The antibiotic biosynthesis monooxygenase examined here presented a nanobody with a mixed surface. Helices offered a greasy patch of aliphatic, aromatic and sulfur-containing side chains, but charged residues were set among them, and an acidic loop and a strand edge lay alongside. A binder had to bury nonpolar surface without stranding charges, and to place its own charges opposite suitable partners. Both the structures and the outcomes below came from a structure prediction model, and no experiment has confirmed any of them. Residues are numbered sequentially along each chain shown, so nanobody positions do not follow an antibody scheme.

Target sequence: MRAMTVVKFKPKPGMEEEFEALYKSLKREFDGLRRMSLVKSTDGGYFGVGEWDSFDHLVAARQAMQDNLDKFRHTLSSFSEDMGVTDAMSGNVAFRWKFDGAVNGQ

Starting nanobody: DVQLVESGGGLVQAGGSLGLSCAASGTTMSLSLMGWYRQAPGKQREMVATSLTEKYLEYADSAKGRFTISRDNAKNTVYLQMNSLKPEDTAVYYCNYNKDVIFPDSKSYWGQGTQVTVSS

Predicted structure:
Amino acid sequence: MRAMTVVKFKPKPGMEEEFEALYKSLKREFDGLRRMSLVKSTDGGYFGVGEWDSFDHLVAARQAMQDNLDKFRHTLSSFSEDMGVTDAMSGNVAFRWKFDGAVNGQ
Amino acid sequence: DVQLVESGGGLVQAGGSLGLSCAASGTTMSLSLMGWYRQAPGKQREMVATSLTEKYLEYADSAKGRFTISRDNAKNTVYLQMNSLKPEDTAVYYCNYNKDVIFPDSKSYWGQGTQVTVSS
Repeated sequence: MRAMTVVKFKPKPGMEEEFEALYKSLKREFDGLRRMSLVKSTDGGYFGVGEWDSFDHLVAARQAMQDNLDKFRHTLSSFSEDMGVTDAMSGNVAFRWKFDGAVNGQ
Repeated sequence: DVQLVESGGGLVQAGGSLGLSCAASGTTMSLSLMGWYRQAPGKQREMVATSLTEKYLEYADSAKGRFTISRDNAKNTVYLQMNSLKPEDTAVYYCNYNKDVIFPDSKSYWGQGTQVTVSS
């Protein structure tokens, strides 16, 4: 069963370019990682999206993902006193639609 | 609207056993990081055991071999079975829920705590 994670980030004012450059430089060679994107949000923040072959693959990458965060943590604002620099959620994919013309064979 | 309610605390003699429960509402815990933490008077709150799904379990060194974390996803409940209790296990025990399984500094929720007292 496929899994996904979505992670919100709030770069400090004036550090957006540094944040993006550091994010681009991250190690991304994880077993079961199928897709990883960083999106500029229309509200001025960012969110990263990861898609994995399974929830177990996502969990196996947990420590490496935390190590990656530490590399760019200094560019981020906290979301609140009770949250650090991420606001994230993960889960199993309930449904996935495949569209013709966007997919090379199996 | 996540609420966590602990139960099962009490007074027990050293060498005895006690089972704690934590019922969660306002969330589905099957893909969550749940844990038991404790705080003794004058000490910092410390991890006792965590469960990331029913597969990935972690224990503090002080709990290994004596305590077992488990969960019943159908009942939205996490448990801590405590055996071979010692007076140094005396503490308030807290249930913790983390919505994110990857980053521990994302939002988490705590129960009110349940007192465990182990007499010699």

In the starting design, CDR3 supplied most of the interface. The binder's Ile102 and Phe103 covered the helical patch around target Leu58, Met65 and Leu69, while its Asp105 paired with target Arg73. In CDR1, Leu31 touched target Phe55 and Gly91. In CDR2, Leu52 and Tyr56 met target Val59, and Lys55 formed a salt bridge with target Asp56.

The first variant combined Tyr56→Phe in CDR2 with Lys107→Asp in CDR3, and it ranked worse than the starting design. Tyr56 had packed against target Asp56 and Val59 and hydrogen-bonded to Asp56; Lys107 had rested on target Met83. The new contacts were not predicted reliably. Placing an acid near the target's acidic loop may have been unfavorable, but the pair was not separated. The starting design remained the working design.

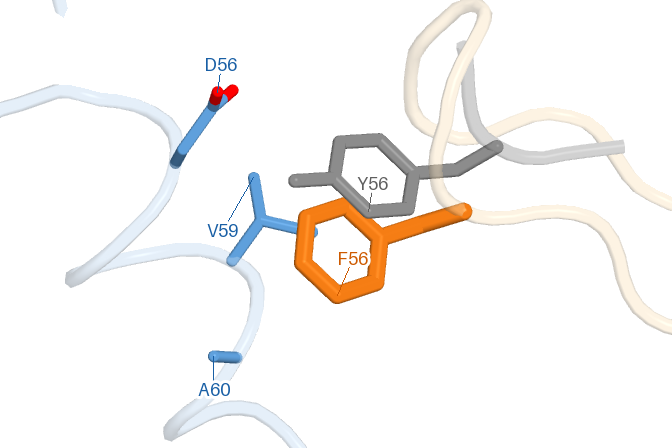
Binder Tyr56→Phe near target Asp56, Val59 and Ala60, with the old side chain in gray, the new one in orange and target residues in blue. Here and below, any dashes link polar atoms that lie close in one sampled model; the discussion ignores those that don't recur across predictions.

Leu33→Ile, in CDR1, was predicted to bind about as well as the working design. Leu33 had made only marginal contact with target Arg62, and Ile33 did the same. Exchanging one aliphatic side chain for another of equal size at the edge of the interface probably changed little. The replacement was not carried forward.

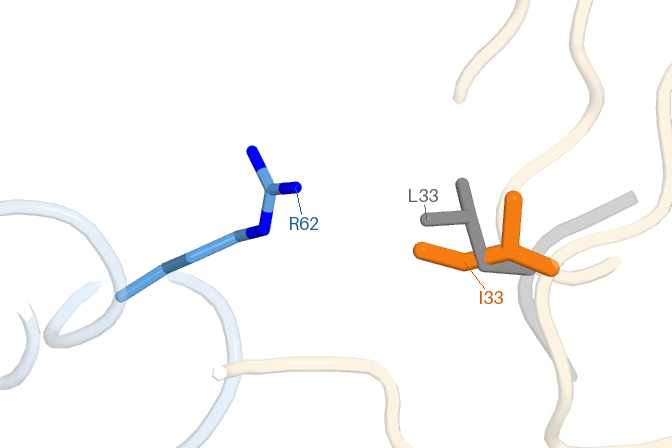
Binder Leu33→Ile beside target Arg62.

The next variant joined Lys55→Arg in CDR2 to Asp100→Phe and Ser106→Phe in CDR3, and was a far poorer predicted binder than the working design. It put at risk Lys55's salt bridge with target Asp56, Asp100's packing on target Ala88 and Ser106's hydrogen bond to target Thr86. The model gave no dependable placement for the new side chains. Two bulky aromatics may have been hard to accommodate, though the result cannot be assigned to any one replacement. The working design stood.

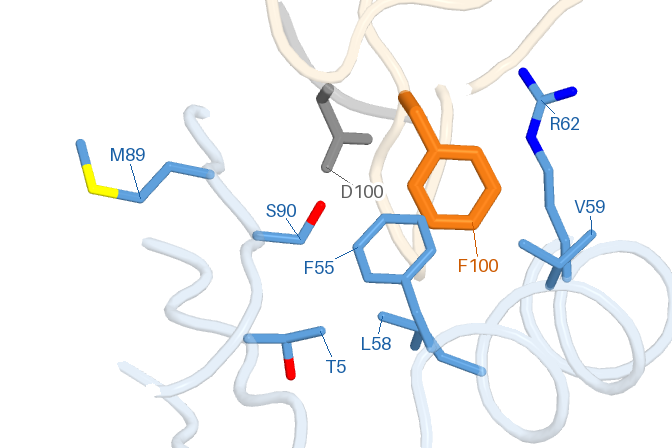
Binder Asp100→Phe, drawn with target Phe55, Leu58, Val59, Arg62, Met89 and Ser90 among its neighbors.

Val101→Ile plus Pro104→Ala, both in CDR3, gave no appreciable change in predicted affinity. Ile101 kept the packing on target Phe55 and the backbone hydrogen bond to Arg62, and added contact with Ser90. Ala104 lost Pro104's packing on target Gln66. Elsewhere, the salt bridge between binder Asp105 and target Arg73 disappeared, while Asp105 gained contacts with Thr86. These gains and losses may have offset one another. Neither replacement was kept.

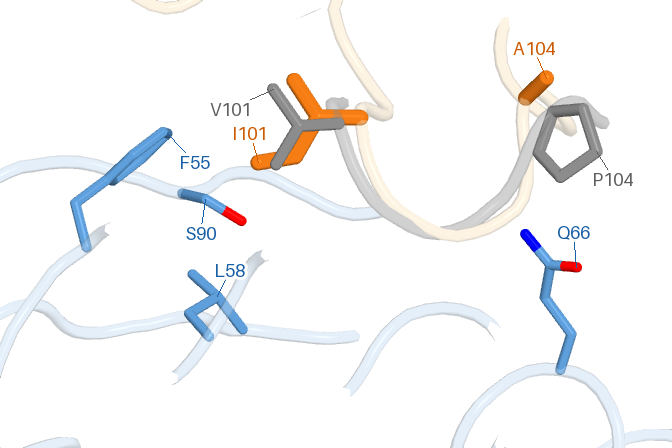
Binder Val101→Ile and Pro104→Ala near target Phe55, Leu58, Gln66 and Ser90.

Leu31→Tyr in CDR1 was tested with Ile102→Thr in CDR3, and the pair was expected to reduce affinity greatly. Leu31 had packed on target Phe55 and Gly91; Ile102 had packed on Leu58, Arg62 and Met65, with a backbone hydrogen bond to Gln66. The replacements' contacts could not be read with confidence. Threonine is smaller and more polar than isoleucine, which may have weakened the nonpolar contact, but the share of each replacement is unknown. The working design was unchanged.

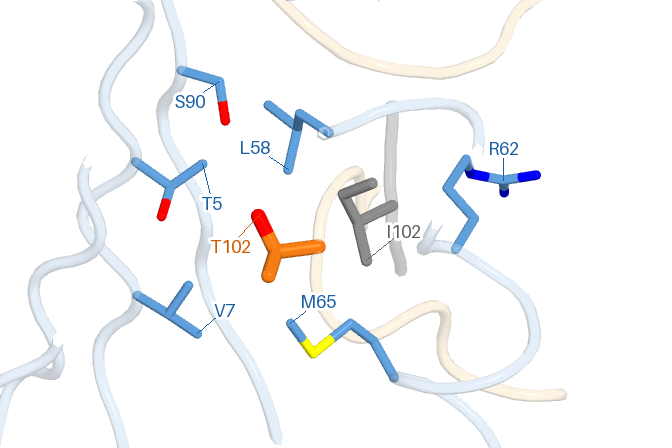
Binder Ile102→Thr in the region of target Val7, Leu58, Arg62 and Met65.

Ser106→Asp, a single replacement in CDR3, underperformed the working design in silico. Ser106 had hydrogen-bonded to target Thr86. No trustworthy contact emerged for Asp106, but its added negative charge may have been poorly suited to a site near target Asp82. Ser106 was retained.

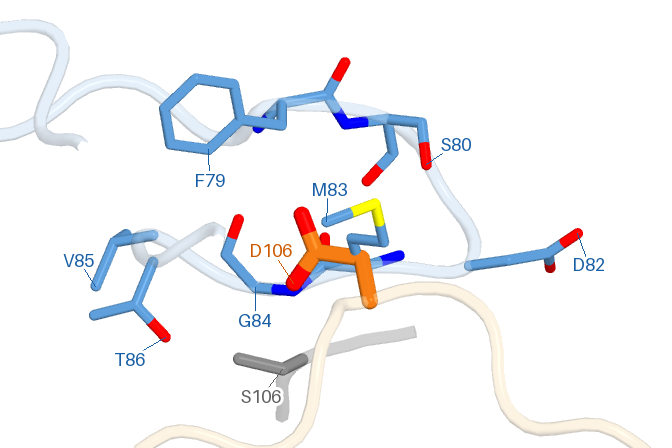
Binder Ser106→Asp laid onto the earlier design's pose, near target Asp82, Met83, Gly84, Val85 and Thr86.

Ile102→Tyr and Lys107→Ile, again in CDR3, together ranked far worse than the working design. Ile102 had covered target Leu58, Arg62 and Met65, and Lys107 had packed on Met83. The predicted positions of both new residues were too uncertain to interpret. Tyrosine's extra bulk and polarity may have suited the isoleucine site badly, while Ile107 removed a positive charge; the two effects could not be told apart. Both original residues stayed.

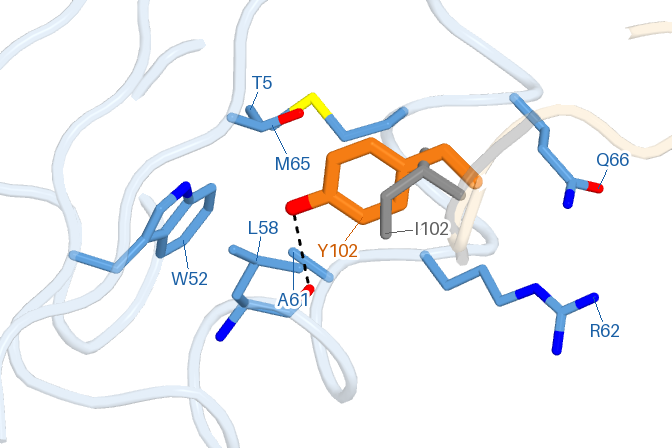
Binder Ile102→Tyr near target Leu58, Ala61, Arg62, Met65 and Gln66.

Tyr56→Met, made alone in CDR2, was predicted to bind much worse than the working design. Tyr56 had packed on target Asp56 and Val59 and hydrogen-bonded to Asp56. Met56 had no reliably modelled contacts. Methionine is nonpolar but lacks an aromatic ring, and that loss may have mattered here. Tyr56 remained.

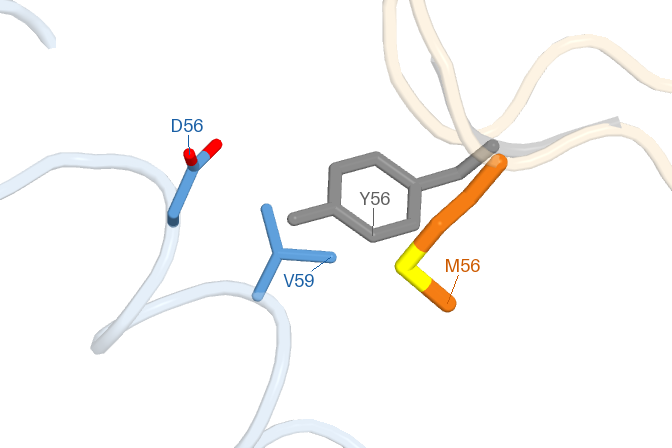
Binder Tyr56→Met laid onto the earlier design's pose, beside target Asp56 and Val59.

Ser106→Gly, a single CDR3 replacement, outperformed the working design in silico and was carried forward. The hydrogen bond from Ser106 to target Thr86 was lost, and Gly106 made no lasting contact of its own. Ile102 also lost its packing on target Arg62. The contacts therefore do not explain the gain; perhaps glycine's small size relieved a local constraint.

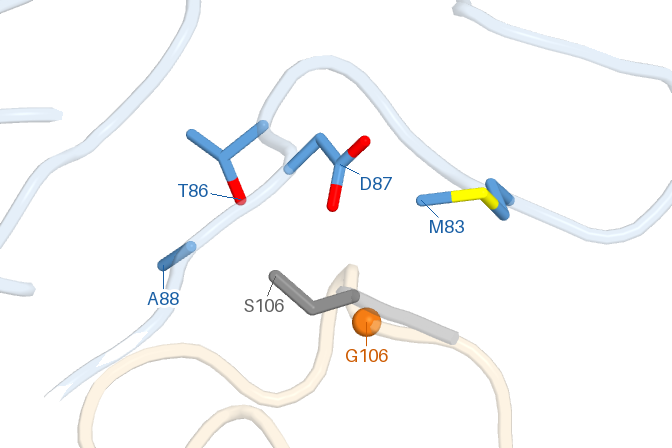
Binder Ser106→Gly near target Met83, Thr86, Asp87 and Ala88.

Built on that design, the next variant carried Ser30→Glu and Leu31→Phe in CDR1 with Leu52→Ala in CDR2. It was a better predicted binder, and all three replacements entered the working design. Phe31 kept contact with target Phe55 and Gly91 and reached Ser90 and Asn92 as well. Ala52 touched Phe55 and Val59 only lightly, whereas Leu52 had packed on Val59; residue 30 had no stable contact before or after. Binder Ile102 regained packing on Arg62, but Tyr56 lost its hydrogen bond to target Asp56. The broader aromatic contact at position 31 may have helped, though the three replacements were not tested separately.

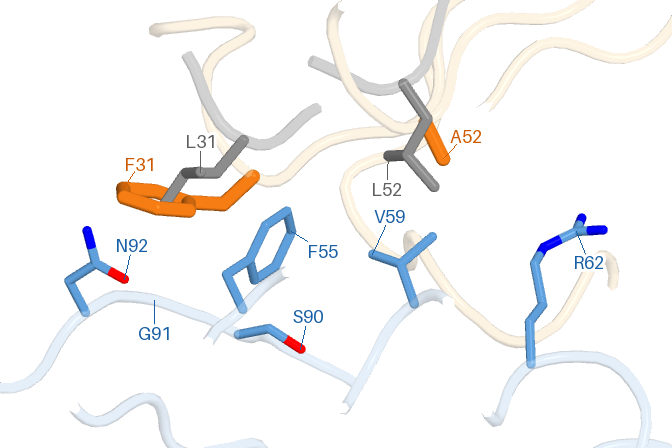
Binder Leu31→Phe and Leu52→Ala near target Phe55, Val59, Arg62, Ser90, Gly91 and Asn92.

Tyr56→Phe in CDR2 was then paired with Phe103→Tyr in CDR3. The variant ranked better than the working design, and both replacements were adopted. Phe56 preserved the packing on target Asp56, Val59 and Ala60. Tyr103 likewise preserved the contacts with Val7, Met65, Gln66, Leu69 and Thr86. Both sites kept an aromatic ring, which may explain why the packing survived, but the listed contacts do not account for the improvement or divide it between the two.

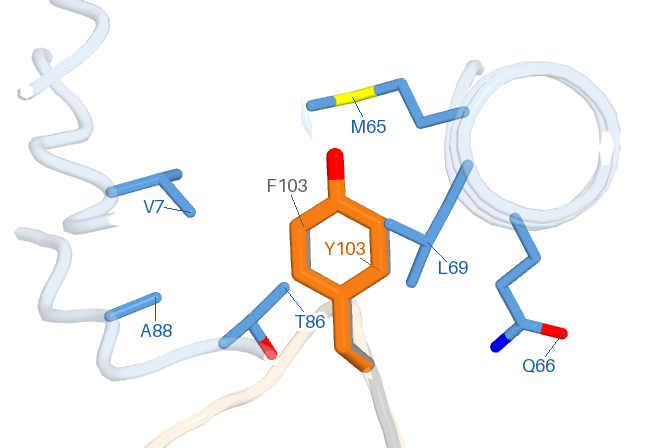
Binder Phe103→Tyr near target Val7, Met65, Gln66, Leu69 and Thr86.

Phe56→Trp plus Tyr103→Pro was expected to reduce affinity sharply relative to this updated design. Trp56 held target Val59 and Ala60 but lost Asp56. Pro103 lost every stable contact made by Tyr103, and Ile102 lost its backbone hydrogen bonds to target Arg62 and Gln66. Binder Asp100 shifted its hydrogen bonding from Thr86 to Ser90. Loss of the aromatic ring at position 103 is a plausible cause, although Trp56 may have contributed. Neither replacement was retained.

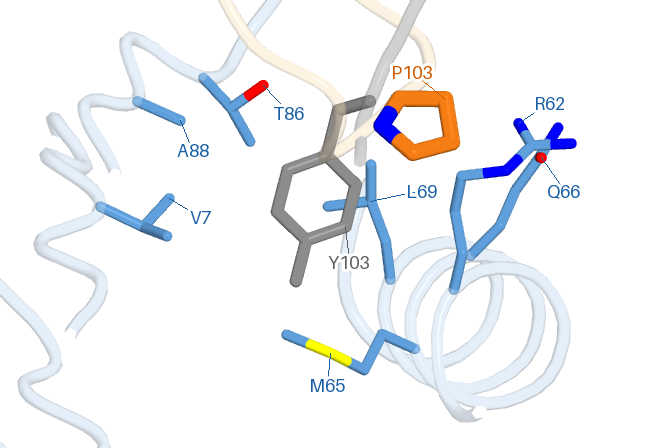
Binder Tyr103→Pro near target Val7, Met65, Gln66, Leu69 and Thr86.

Phe31→Arg in CDR1, Phe56→Met in CDR2 and Ile102→Thr in CDR3 were combined, and the variant ranked far below the working design. They replaced Phe31's contacts with target Phe55, Ser90, Gly91 and Asn92, Phe56's packing on Asp56, Val59 and Ala60, and Ile102's nonpolar contacts. No firm new contacts could be assigned. The variant gave up two aromatic rings and an aliphatic side chain, a likely but unresolved combination of losses. The working design continued unaltered.

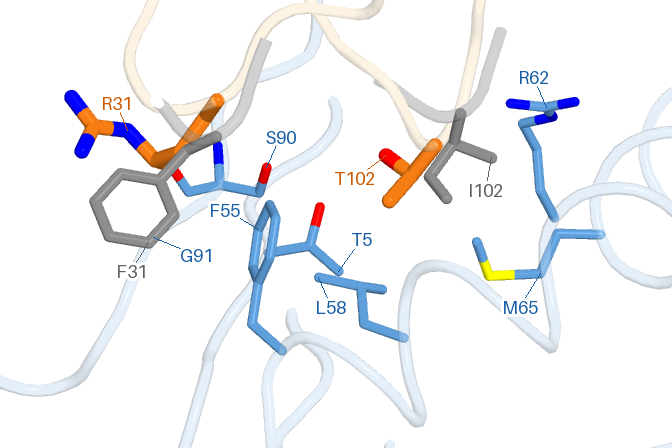
Binder Phe31→Arg and Ile102→Thr near target Phe55, Leu58, Arg62, Met65, Ser90 and Gly91.

With Phe31→His in CDR1 and Asp105→Gln in CDR3, the variant was predicted to bind far worse than the working design. His31 kept target Phe55, Gly91 and Asn92, adding a hydrogen bond to Asn92 but losing Ser90. Gln105 made only faint contact with Met83 and Thr86, in place of Asp105's salt bridge with Arg73 and hydrogen bonds to Gly84 and Val85. Losing the negative charge opposite Arg73 may have been costly, though the His31 effect was not isolated. Phe31 and Asp105 were kept.

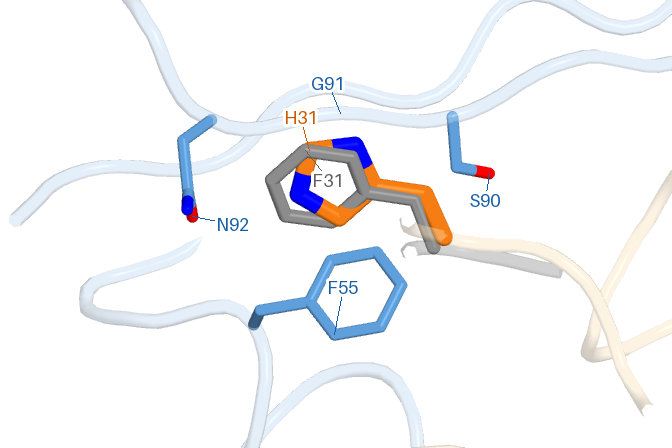
Binder Phe31→His near target Phe55, Ser90, Gly91 and Asn92.

Phe31→Ser, Lys55→Arg and Pro104→Phe, spread across the three CDRs, made a much poorer predicted binder than the working design. The residues replaced had packed on the target's Phe55 strand-side surroundings, paired with Asp56 and packed on Gln66, respectively. The model did not settle on clear contacts for their substitutes. Serine's small, polar side chain offers little nonpolar surface in place of phenylalanine, but the damage cannot be apportioned. None of the three was adopted.

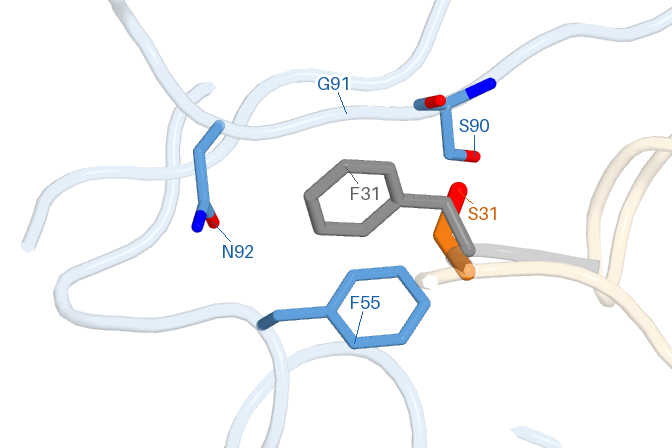
Binder Phe31→Ser laid onto the earlier design's pose, near target Phe55, Ser90, Gly91 and Asn92.

Phe31→Ile in CDR1 and Lys107→Ile in CDR3 together underperformed the working design by a wide margin in silico. Ile31 still packed on target Phe55 and Gly91 but lost Ser90 and Asn92. Ile107 kept Met83 but lost the packing and salt bridge that Lys107 had made with Asp82. Both a smaller, nonaromatic side chain and a missing positive charge could have contributed. The working design was left as it was.

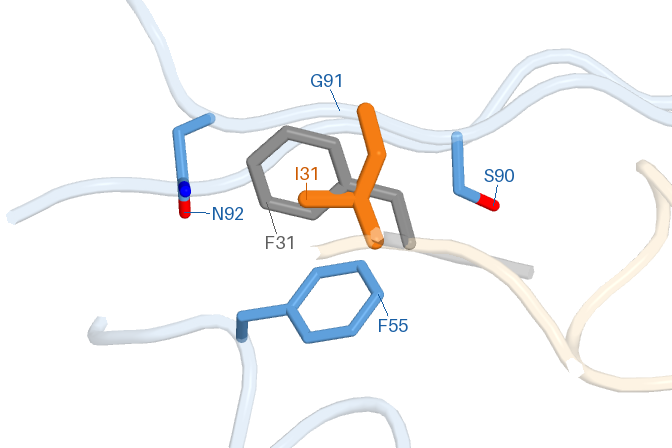
Binder Phe31→Ile near target Phe55, Ser90, Gly91 and Asn92.

Asp105→Gly, made alone in CDR3, was expected to reduce affinity relative to the working design. Gly105 retained the backbone-to-backbone hydrogen bond with target Gly84, but the salt bridge with Arg73 and the side chain's hydrogen bond to the Val85 backbone were gone. Removing the negative charge opposite Arg73 is a reasonable explanation. Asp105 stayed in place.

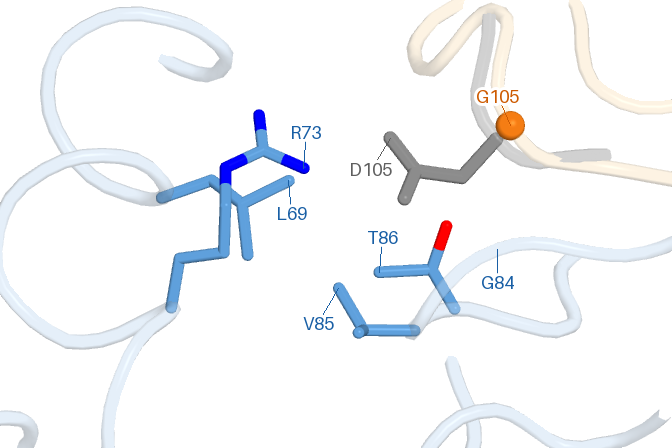
Binder Asp105→Gly near target Leu69, Arg73, Gly84, Val85 and Thr86.

Lys107→Pro, also a single CDR3 replacement, ranked worse than the working design. Pro107 still packed on target Met83, but contact with Asp82 was lost, including the salt bridge. Binder Asp105 also lost its hydrogen bond to the Val85 backbone. The missing positive charge beside an acidic residue probably contributed. Lys107 was retained.

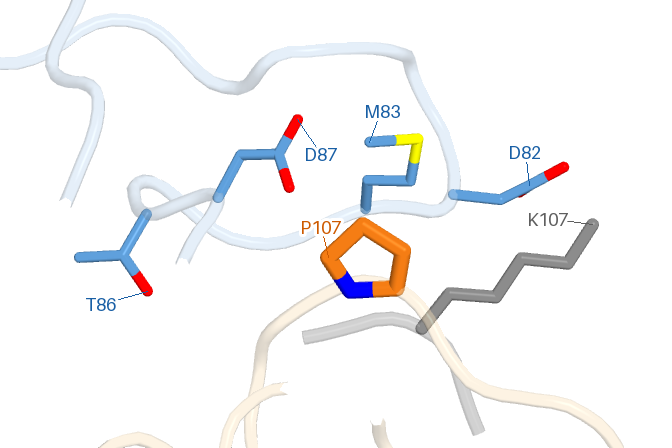
Binder Lys107→Pro near target Asp82, Met83, Thr86 and Asp87.

The best design overall was therefore the one reached with Tyr56→Phe plus Phe103→Tyr, which also carried Ser30→Glu, Leu31→Phe, Leu52→Ala and Ser106→Gly. It was predicted to bind far better than the starting nanobody, with moderate confidence in its interface.

Final nanobody: DVQLVESGGGLVQAGGSLGLSCAASGTTMEFSLMGWYRQAPGKQREMVATSATEKFLEYADSAKGRFTISRDNAKNTVYLQMNSLKPEDTAVYYCNYNKDVIYPDGKSYWGQGTQVTVSS

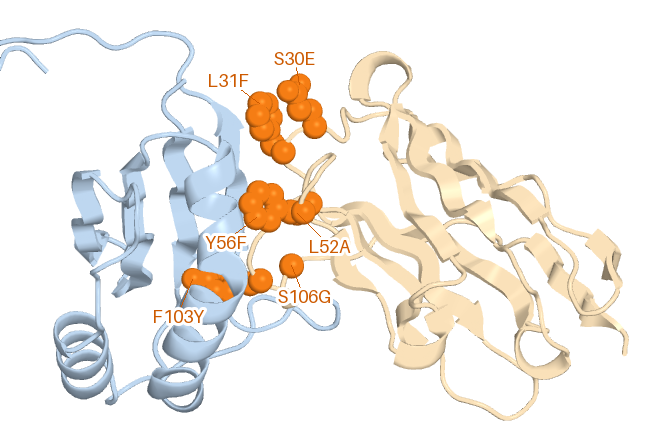
The whole final complex, with the target in pale blue, the nanobody in pale orange and the side chains that differ from the start as orange spheres.

For this target, the predictions favor a binder with an aromatic side chain at position 56, facing target Asp56, Val59 and Ala60: methionine alone was strongly unfavorable, while phenylalanine was accepted in the final design. Phenylalanine at 31 and tyrosine at 103 provide broad contact with the strand edge and the helical patch, although their individual benefits remain untested. Isoleucine at 102 is the prudent choice over target Leu58 and Met65, since every variant that replaced it fared far worse, always alongside other changes.

Charge placement matters too. The clearest cases are binder Asp105 opposite target Arg73 and Lys107 near Asp82, where single replacements that removed the charge ranked worse. Lys55 opposite target Asp56 is also worth keeping, though arginine there was tried only in combinations. At position 106 the predictions favor glycine over serine and disfavor aspartate, so a lost hydrogen bond need not be harmful. Positions 33 and 101 appear tolerant of conservative aliphatic exchange, the latter judged only together with Pro104→Ala. What to avoid is removing aromatic surface at 56, discarding the charges at 105 and 107, or adding an acid at 106.